User: The target is a PilZ domain-containing protein from Thiotrichaceae: MDDTQQAQHKHSRGDGNPASLSMAIAEKSALHASYMPFIKDGALFVPTTERFGLHDEVVLHLRLVEDGKKLLIPGRVVWISPGIGQRGTSPGVGLQFTGEHRFRVKQFIEEMLGELLKQPTANPAY

The starting binder is an antibody Fv: VH: QVQLVQSGAEVKKPGASVKVSCKASGYTFTRSEIHWVRQAPGQGLEWMGRIYIELGDTKYAPRLQDRVTMTRDTSTSTVYMELSSLRSEDTAVYYCARHSLVGSDDYWGQGTTVTVSS VL: DVVMTQSPLSLPVTLGQPASISCKSSQSLPEFFGDIYLHWFQQRPGQSPRRLIYKISNRDSGVPDRFSGSGSGTDFTLKISRVEAEDVGVYYCMQGTQYPWTFGQGTRLEIK

The two are predicted to dock like this:
Amino acid sequence: MDDTQQAQHKHSRGDGNPASLSMAIAEKSALHASYMPFIKDGALFVPTTERFGLHDEVVLHLRLVEDGKKLLIPGRVVWISPGIGQRGTSPGVGLQFTGEHRFRVKQFIEEMLGELLKQPTANPAY
Amino acid sequence: QVQLVQSGAEVKKPGASVKVSCKASGYTFTRSEIHWVRQAPGQGLEWMGRIYIELGDTKYAPRLQDRVTMTRDTSTSTVYMELSSLRSEDTAVYYCARHSLVGSDDYWGQGTTVTVSS
Amino acid sequence: DVVMTQSPLSLPVTLGQPASISCKSSQSLPEFFGDIYLHWFQQRPGQSPRRLIYKISNRDSGVPDRFSGSGSGTDFTLKISRVEAEDVGVYYCMQGTQYPWTFGQGTRLEIK
């Protein structure tokens, strides 16, 4: 796996802005692996080495590279992957979609995935 | 092939309610929104609201939100729009529609004429 | 609410000539998933509306290439390069970016 799925974490500099994360997804299979349909309202797994607490509010800056699309997705941390203590572990968080448009975010992702939604989600982080 | 088939025409008196059904066929029913749009005679299109089928989440036009209710029955792939406290200005053709966010799919029901007259 | 204003409201056109319909929004339409959800619909006499153009400039399946859409900010345009008899009807722009979704008033296209 190349580093095209690596998330980047950017904090606001002390003006009360919510935390943010960045993630680039190169192709549909990577989107499918990150998508967590079993979480209420939907969620994405975002690789990151930054520390978060459960229920932290985070804005995800998502880029779908193949489609040239950028999305700002309000989310809340509902899952934190356990650290295995070895390099090569995929640390990260599950961000549940929040905000006024969360159902449109869910619909958009599911339309992008199409037939892949019939296959079980295999996310190695959990 | 998504197909949206609506219930038949209705004649109602002022103060009554009407419930229009929209039955969808197609795999993507639960993972989409159904929108309701109405058109009074000789007038333009008015968006009434939408329902996200899987979770039943609704959003209504502010002008109508005190009188409109949208529901669904996922077992029959059917969406319902109910408009209460009918007035003569509610006389219109009522359409259900499905709009894709990513693709080019756009489907409309055939329309349901609701006539409100004393 | 975002008000969508179309002009002209009545558009008589000679067969084979171009037609242009303007749609202006009362405010800039923000992006959703990188797109602006500004759409154009056609309603032929006695029929349900159908979408012609989605997300400003994309033609829906089965829509002839004589139809094109463009625009940005608050100004959007539907063009028909050569009007044909089957183009008679009412054309609506609609914004689906912010709730409530709103339509323009409609432009009646007629052959003169």

How does it sit on the target?

Expert: Every structure and binding outcome here comes from computation rather than experiment. HC and LC mark the binder's heavy and light chains, each numbered sequentially.

The Fv mainly grips a target helix. HC L101 and V102 lie against target F108 and its neighbours, and their backbones hydrogen-bond to target E111. HC Y52, L55 and D57 gather around target F103, while LC F33 reaches between the helix and target L71 on a nearby strand. Salt bridges include HC R31 to target E110, HC E54 to target K106, and LC D35 to target K69.

User: The first round mutates F to K at LC position 33. Is that a better binder?

Expert: No, it is predicted to be far poorer. This CDR-L1 phenylalanine rests against target L71, V105 and F108, and with lysine there is no reliable pose. A charge probably suits that hydrophobic patch badly. The start remains the best design so far.

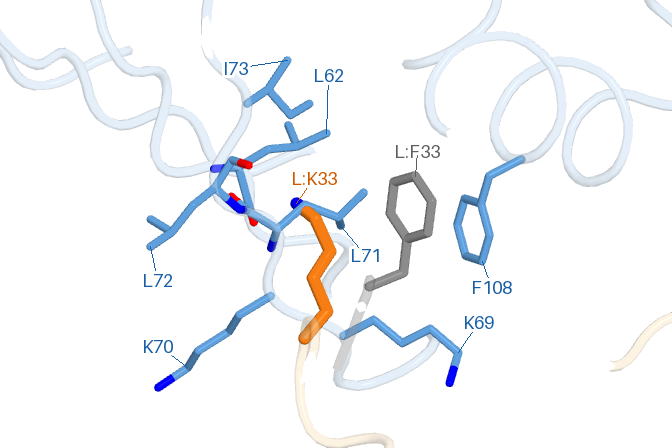
F (gray) to K (orange) at LC position 33 is overlaid on the earlier pose, with target residues including L71 and F108 in blue. Here and below, any dashes link polar atoms that lie close in one sampled model; a bond that most other predictions lack is treated as absent in the text.

User: What is the expected outcome of S to Y at HC position 32?

Expert: Binding is predicted to improve, so this becomes the best design so far. The CDR-H1 serine only grazes target Q107, whereas tyrosine lies against both Q107 and E111, apparently filling space along the helix. HC E33 also gains a backbone hydrogen bond to target Q107, though HC R31 loses touch with target L117.

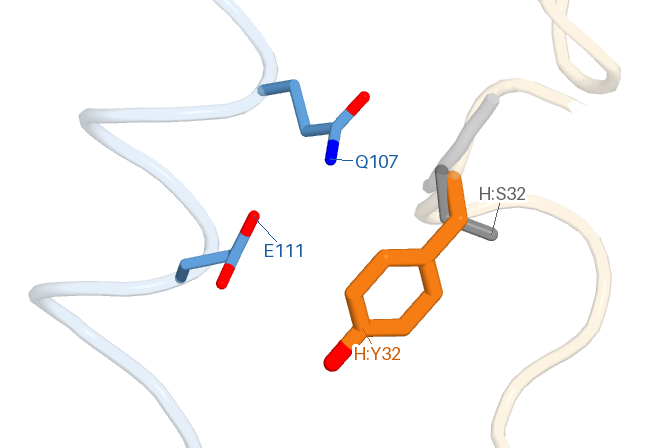
S to Y at HC position 32 is shown with target Q107 and E111.

User: Is L to P at HC position 101 likely to hurt the interaction?

Expert: Yes, the predicted damage is large, so leucine stays. From CDR-H3 it contacts target R104, Q107 and F108, and its backbone bonds to target E111. The proline variant cannot be placed with confidence. Proline lacks a backbone NH and restricts the loop, which could disrupt both bonding and packing.

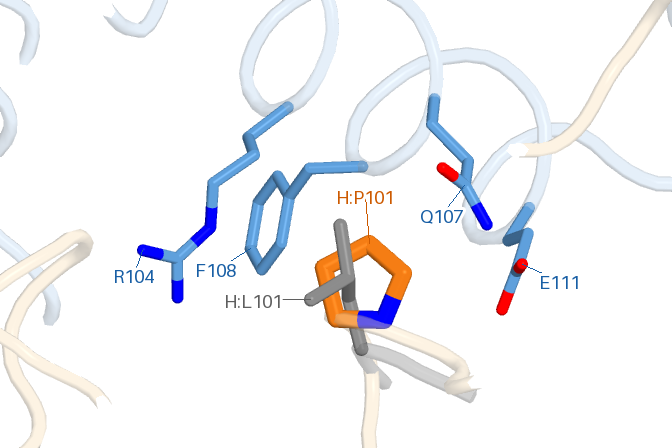
L to P at HC position 101 is shown with target R104, Q107, F108 and E111.

User: Would S to F at HC position 100 make the binder better?

Expert: Probably not; it looks far worse in the prediction and is dropped. This CDR-H3 serine hydrogen-bonds to target E111, and phenylalanine yields no dependable pose. The ring has no hydroxyl to offer and may be too bulky.

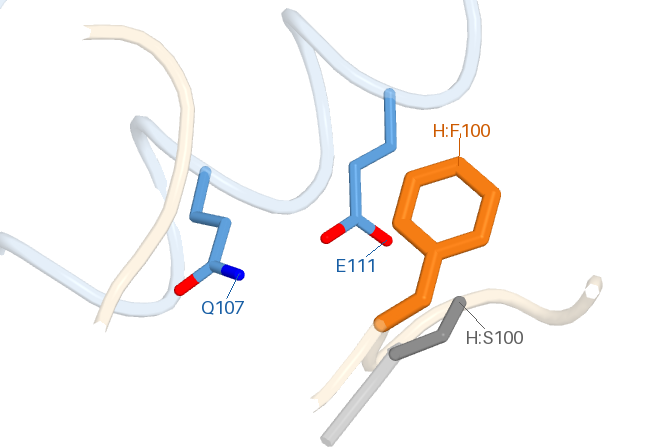
S to F at HC position 100 is shown with target Q107 and E111.

User: Does Y to H at LC position 99 give a better binder?

Expert: No, the modelled binding is poorer, so tyrosine stays. It reaches from CDR-L3 to target loop residues E100 and H101, while histidine makes no lasting contact. The smaller ring probably falls short.

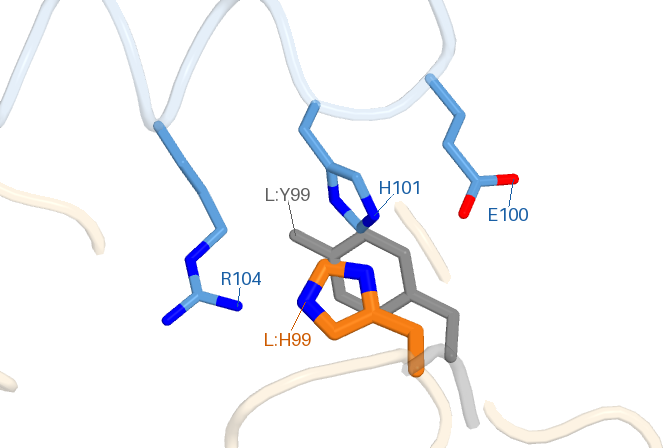
Y to H at LC position 99 is shown with target E100, H101 and R104.

User: What is expected from R to N at HC position 31 together with Y to N at HC position 32?

Expert: Predicted binding is greatly impaired, and neither mutation is kept. HC N31 still touches target E110, as arginine does, but lacks the complementary charge. HC N32 only brushes target Q107 and E111, where tyrosine packs. The HC E33 bond to target Q107 also goes, as does an LC F32 contact with target V105. Either mutation could contribute.

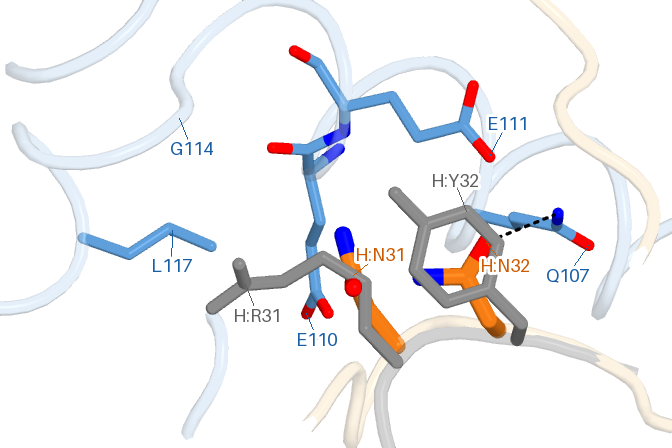
R to N at HC position 31 and Y to N at HC position 32 are shown with target Q107, E110, E111 and L117.

User: Is L to S at HC position 55 likely to hurt?

Expert: No, it is predicted to help, giving a new best design so far. Both residues contact target F103 from CDR-H2, and HC R31 regains target L117. A small polar residue may sit more comfortably here, but the local contacts do not explain the gain.

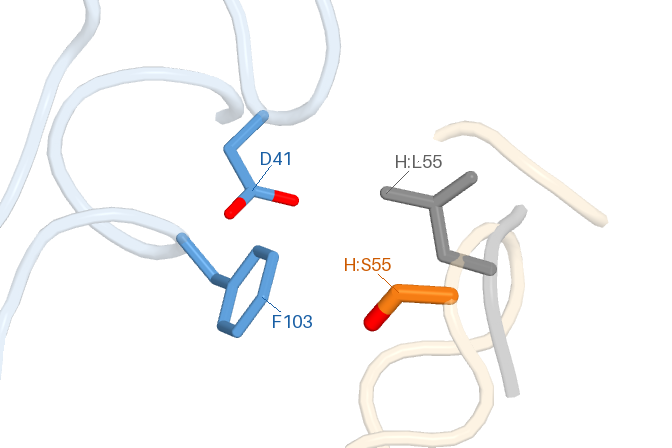
L to S at HC position 55 is shown with target D41 and F103.

User: Would E to S at HC position 33 plus L to K at HC position 101 improve the binder?

Expert: Probably not; the computed result is far worse, and both are discarded. Beforehand, the HC E33 backbone bonds to target Q107, and HC L101 nestles among target R104, Q107 and F108. Afterwards no convincing pose emerges. Lysine beside target R104 may be repelled, but this round cannot separate the mutations.

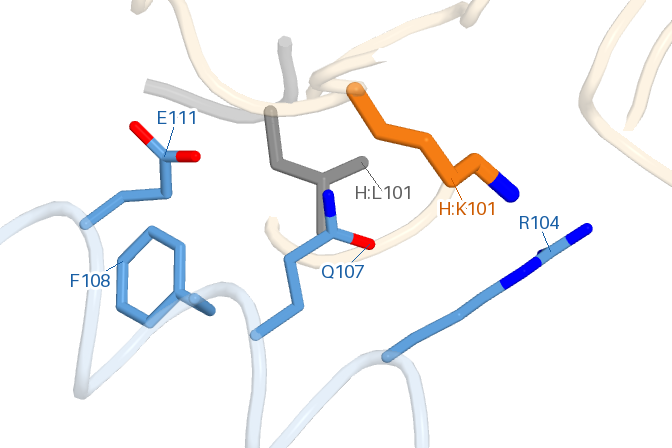
L to K at HC position 101 is shown with target R104, Q107, F108 and E111.

User: Is the version with I to P at HC position 53 a better binder?

Expert: No, it is predicted to be on par with the best design so far, which stays unchanged. Neither residue at this CDR-H2 position keeps contact with the target, which may explain the tolerance.

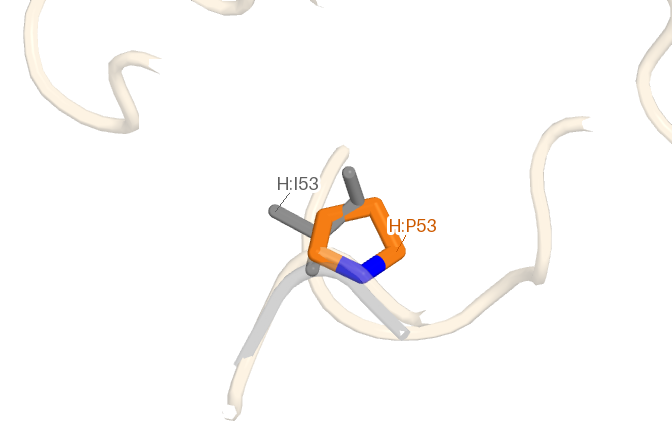
I to P at HC position 53 is shown, with no target residue near enough to draw.

User: What is the expected outcome of F to W at LC position 33?

Expert: Binding is predicted to weaken, so the mutation is left out. In the best design so far, phenylalanine touches target L62, L64, L71 and F108. Tryptophan trades target L62 and L64 for I73 and V105, and hydrogen-bonds to the target L72 backbone. Despite that bond, the larger ring may fit the patch less well.

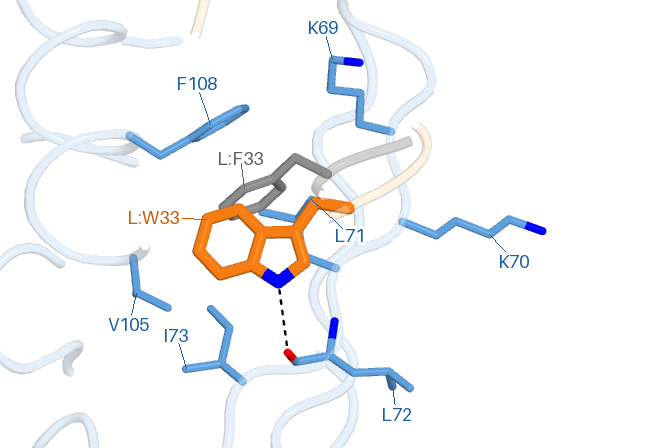
F to W at LC position 33 is shown with target L71, L72, I73, V105 and F108.

User: Is G to A at LC position 96 likely to hurt?

Expert: No, the predicted interaction stays about the same, and glycine is retained. Either residue bonds to target R104 through the CDR-L3 backbone, which needs no side chain. The LC T97 backbone loses its own bond to that arginine, at little apparent cost.

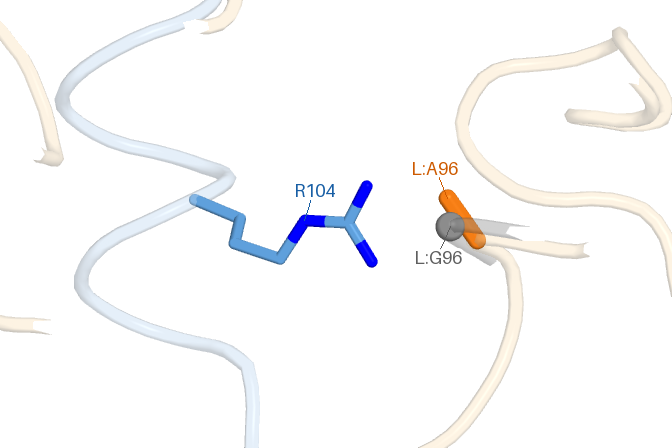
G to A at LC position 96 is shown with target R104.

User: Would I to P at HC position 53 with F to L at LC position 33 make the binder better?

Expert: Probably, yes; predicted binding improves, and both mutations enter the best design so far. HC position 53 still makes no stable target contact. LC L33 keeps target L71 and F108 and exchanges L62 and L64 for V105, while LC W101 gains contact with target R104. Because the proline alone changes little, leucine is the likelier cause, perhaps through a neater hydrophobic fit, though a joint effect is possible.

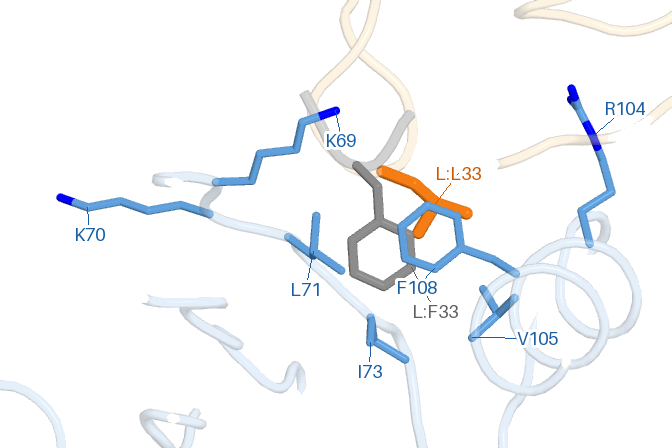
F to L at LC position 33 is shown with target L71, R104, V105 and F108.

User: Does G to W at LC position 34 give a better binder?

Expert: No, it is computed to be poorer, so glycine stays. Glycine skims target strand residues K69, K70 and L71. Tryptophan presses against target K69, L71 and F108, but LC L33 loses target F108 and HC R31 loses target L117. The ring seems to compete with the neighbouring leucine.

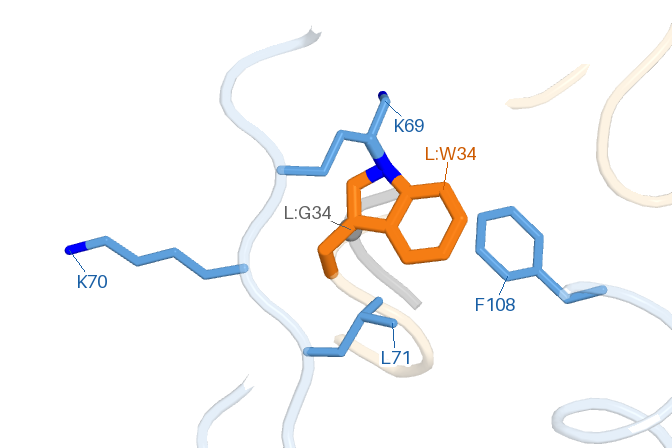
G to W at LC position 34 is shown with target K69, K70, L71 and F108.

User: What is expected from L to F at HC position 101 with V to A at HC position 102?

Expert: Predicted binding is impaired, and neither carries forward. Phenylalanine touches the same target residues as leucine, and both backbone bonds to target E111 survive. Alanine keeps target F108 and E111 but loses valine's contact with target M112. That loss or the ring's bulk could be responsible.

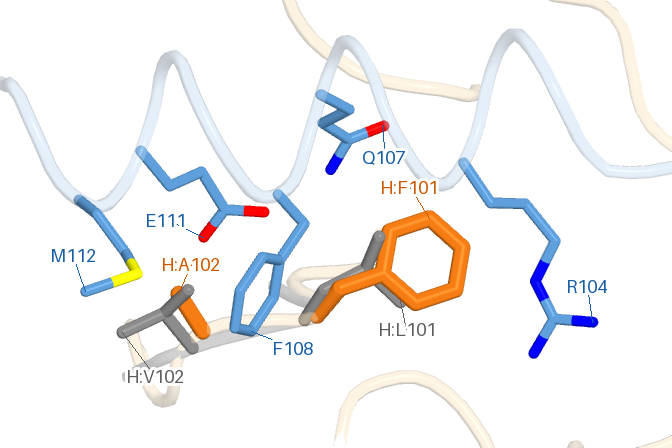
L to F at HC position 101 and V to A at HC position 102 are shown with target R104, Q107, F108, E111 and M112.

User: Is E to W at HC position 33 likely to hurt?

Expert: Yes, it is predicted to hurt severely, so glutamate stays. This CDR-H1 residue bonds to target Q107 through its backbone, and the tryptophan variant has no trustworthy pose. That contact alone does not explain the drop, though a large ring may crowd the interface.

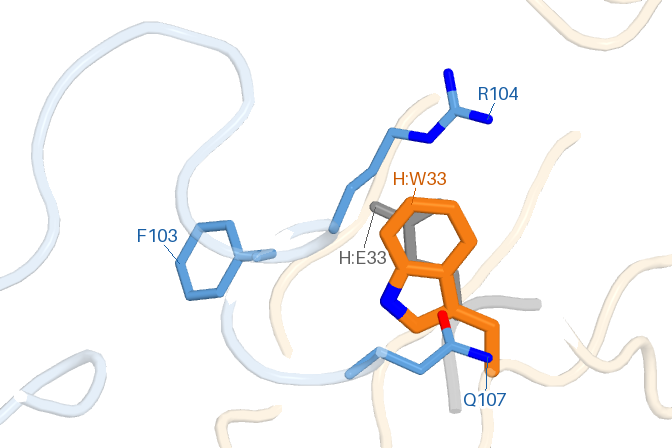
E to W at HC position 33 is shown with target F103, R104 and Q107.

User: Which design is best overall?

Expert: It combines S to Y at HC position 32, I to P at HC position 53, L to S at HC position 55 and F to L at LC position 33. It is predicted to bind far better than the start, with a confidently modelled interface.

Its sequence is: VH: QVQLVQSGAEVKKPGASVKVSCKASGYTFTRYEIHWVRQAPGQGLEWMGRIYPESGDTKYAPRLQDRVTMTRDTSTSTVYMELSSLRSEDTAVYYCARHSLVGSDDYWGQGTTVTVSS VL: DVVMTQSPLSLPVTLGQPASISCKSSQSLPEFLGDIYLHWFQQRPGQSPRRLIYKISNRDSGVPDRFSGSGSGTDFTLKISRVEAEDVGVYYCMQGTQYPWTFGQGTRLEIK

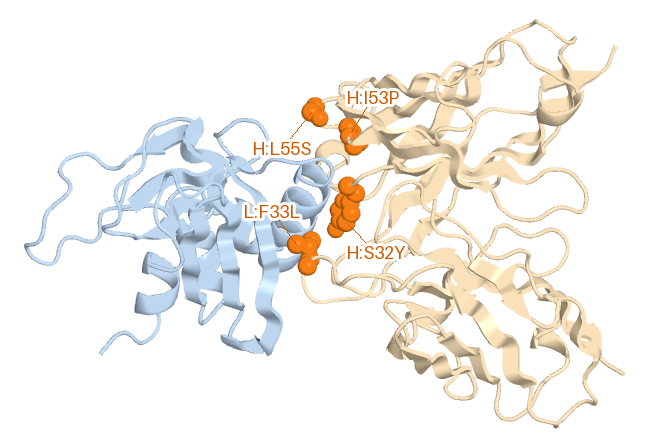
The final complex shows the target in pale blue, the binder in pale orange and the side chains changed from the start as orange spheres.

User: What does this target want from a binder?

Expert: The predictions favor medium-sized hydrophobic side chains around target F108: leucine at HC 101 and LC 33, with valine at HC 102. They favor hydrogen bonds to target E111 from HC S100 and the adjoining backbone, tyrosine at HC 32 against target Q107 and E111, and tyrosine at LC 99 against target E100 and H101. Serine is preferred to leucine at HC 55, beside target F103. Salt bridges to target K69, R102, K106 and E110 surround this core, though no round isolates their value.

The predictions argue against lysine at LC 33, proline at HC 101, and oversized rings at HC 33, HC 100, LC 33 and LC 34. Fit appears to matter more than added contact.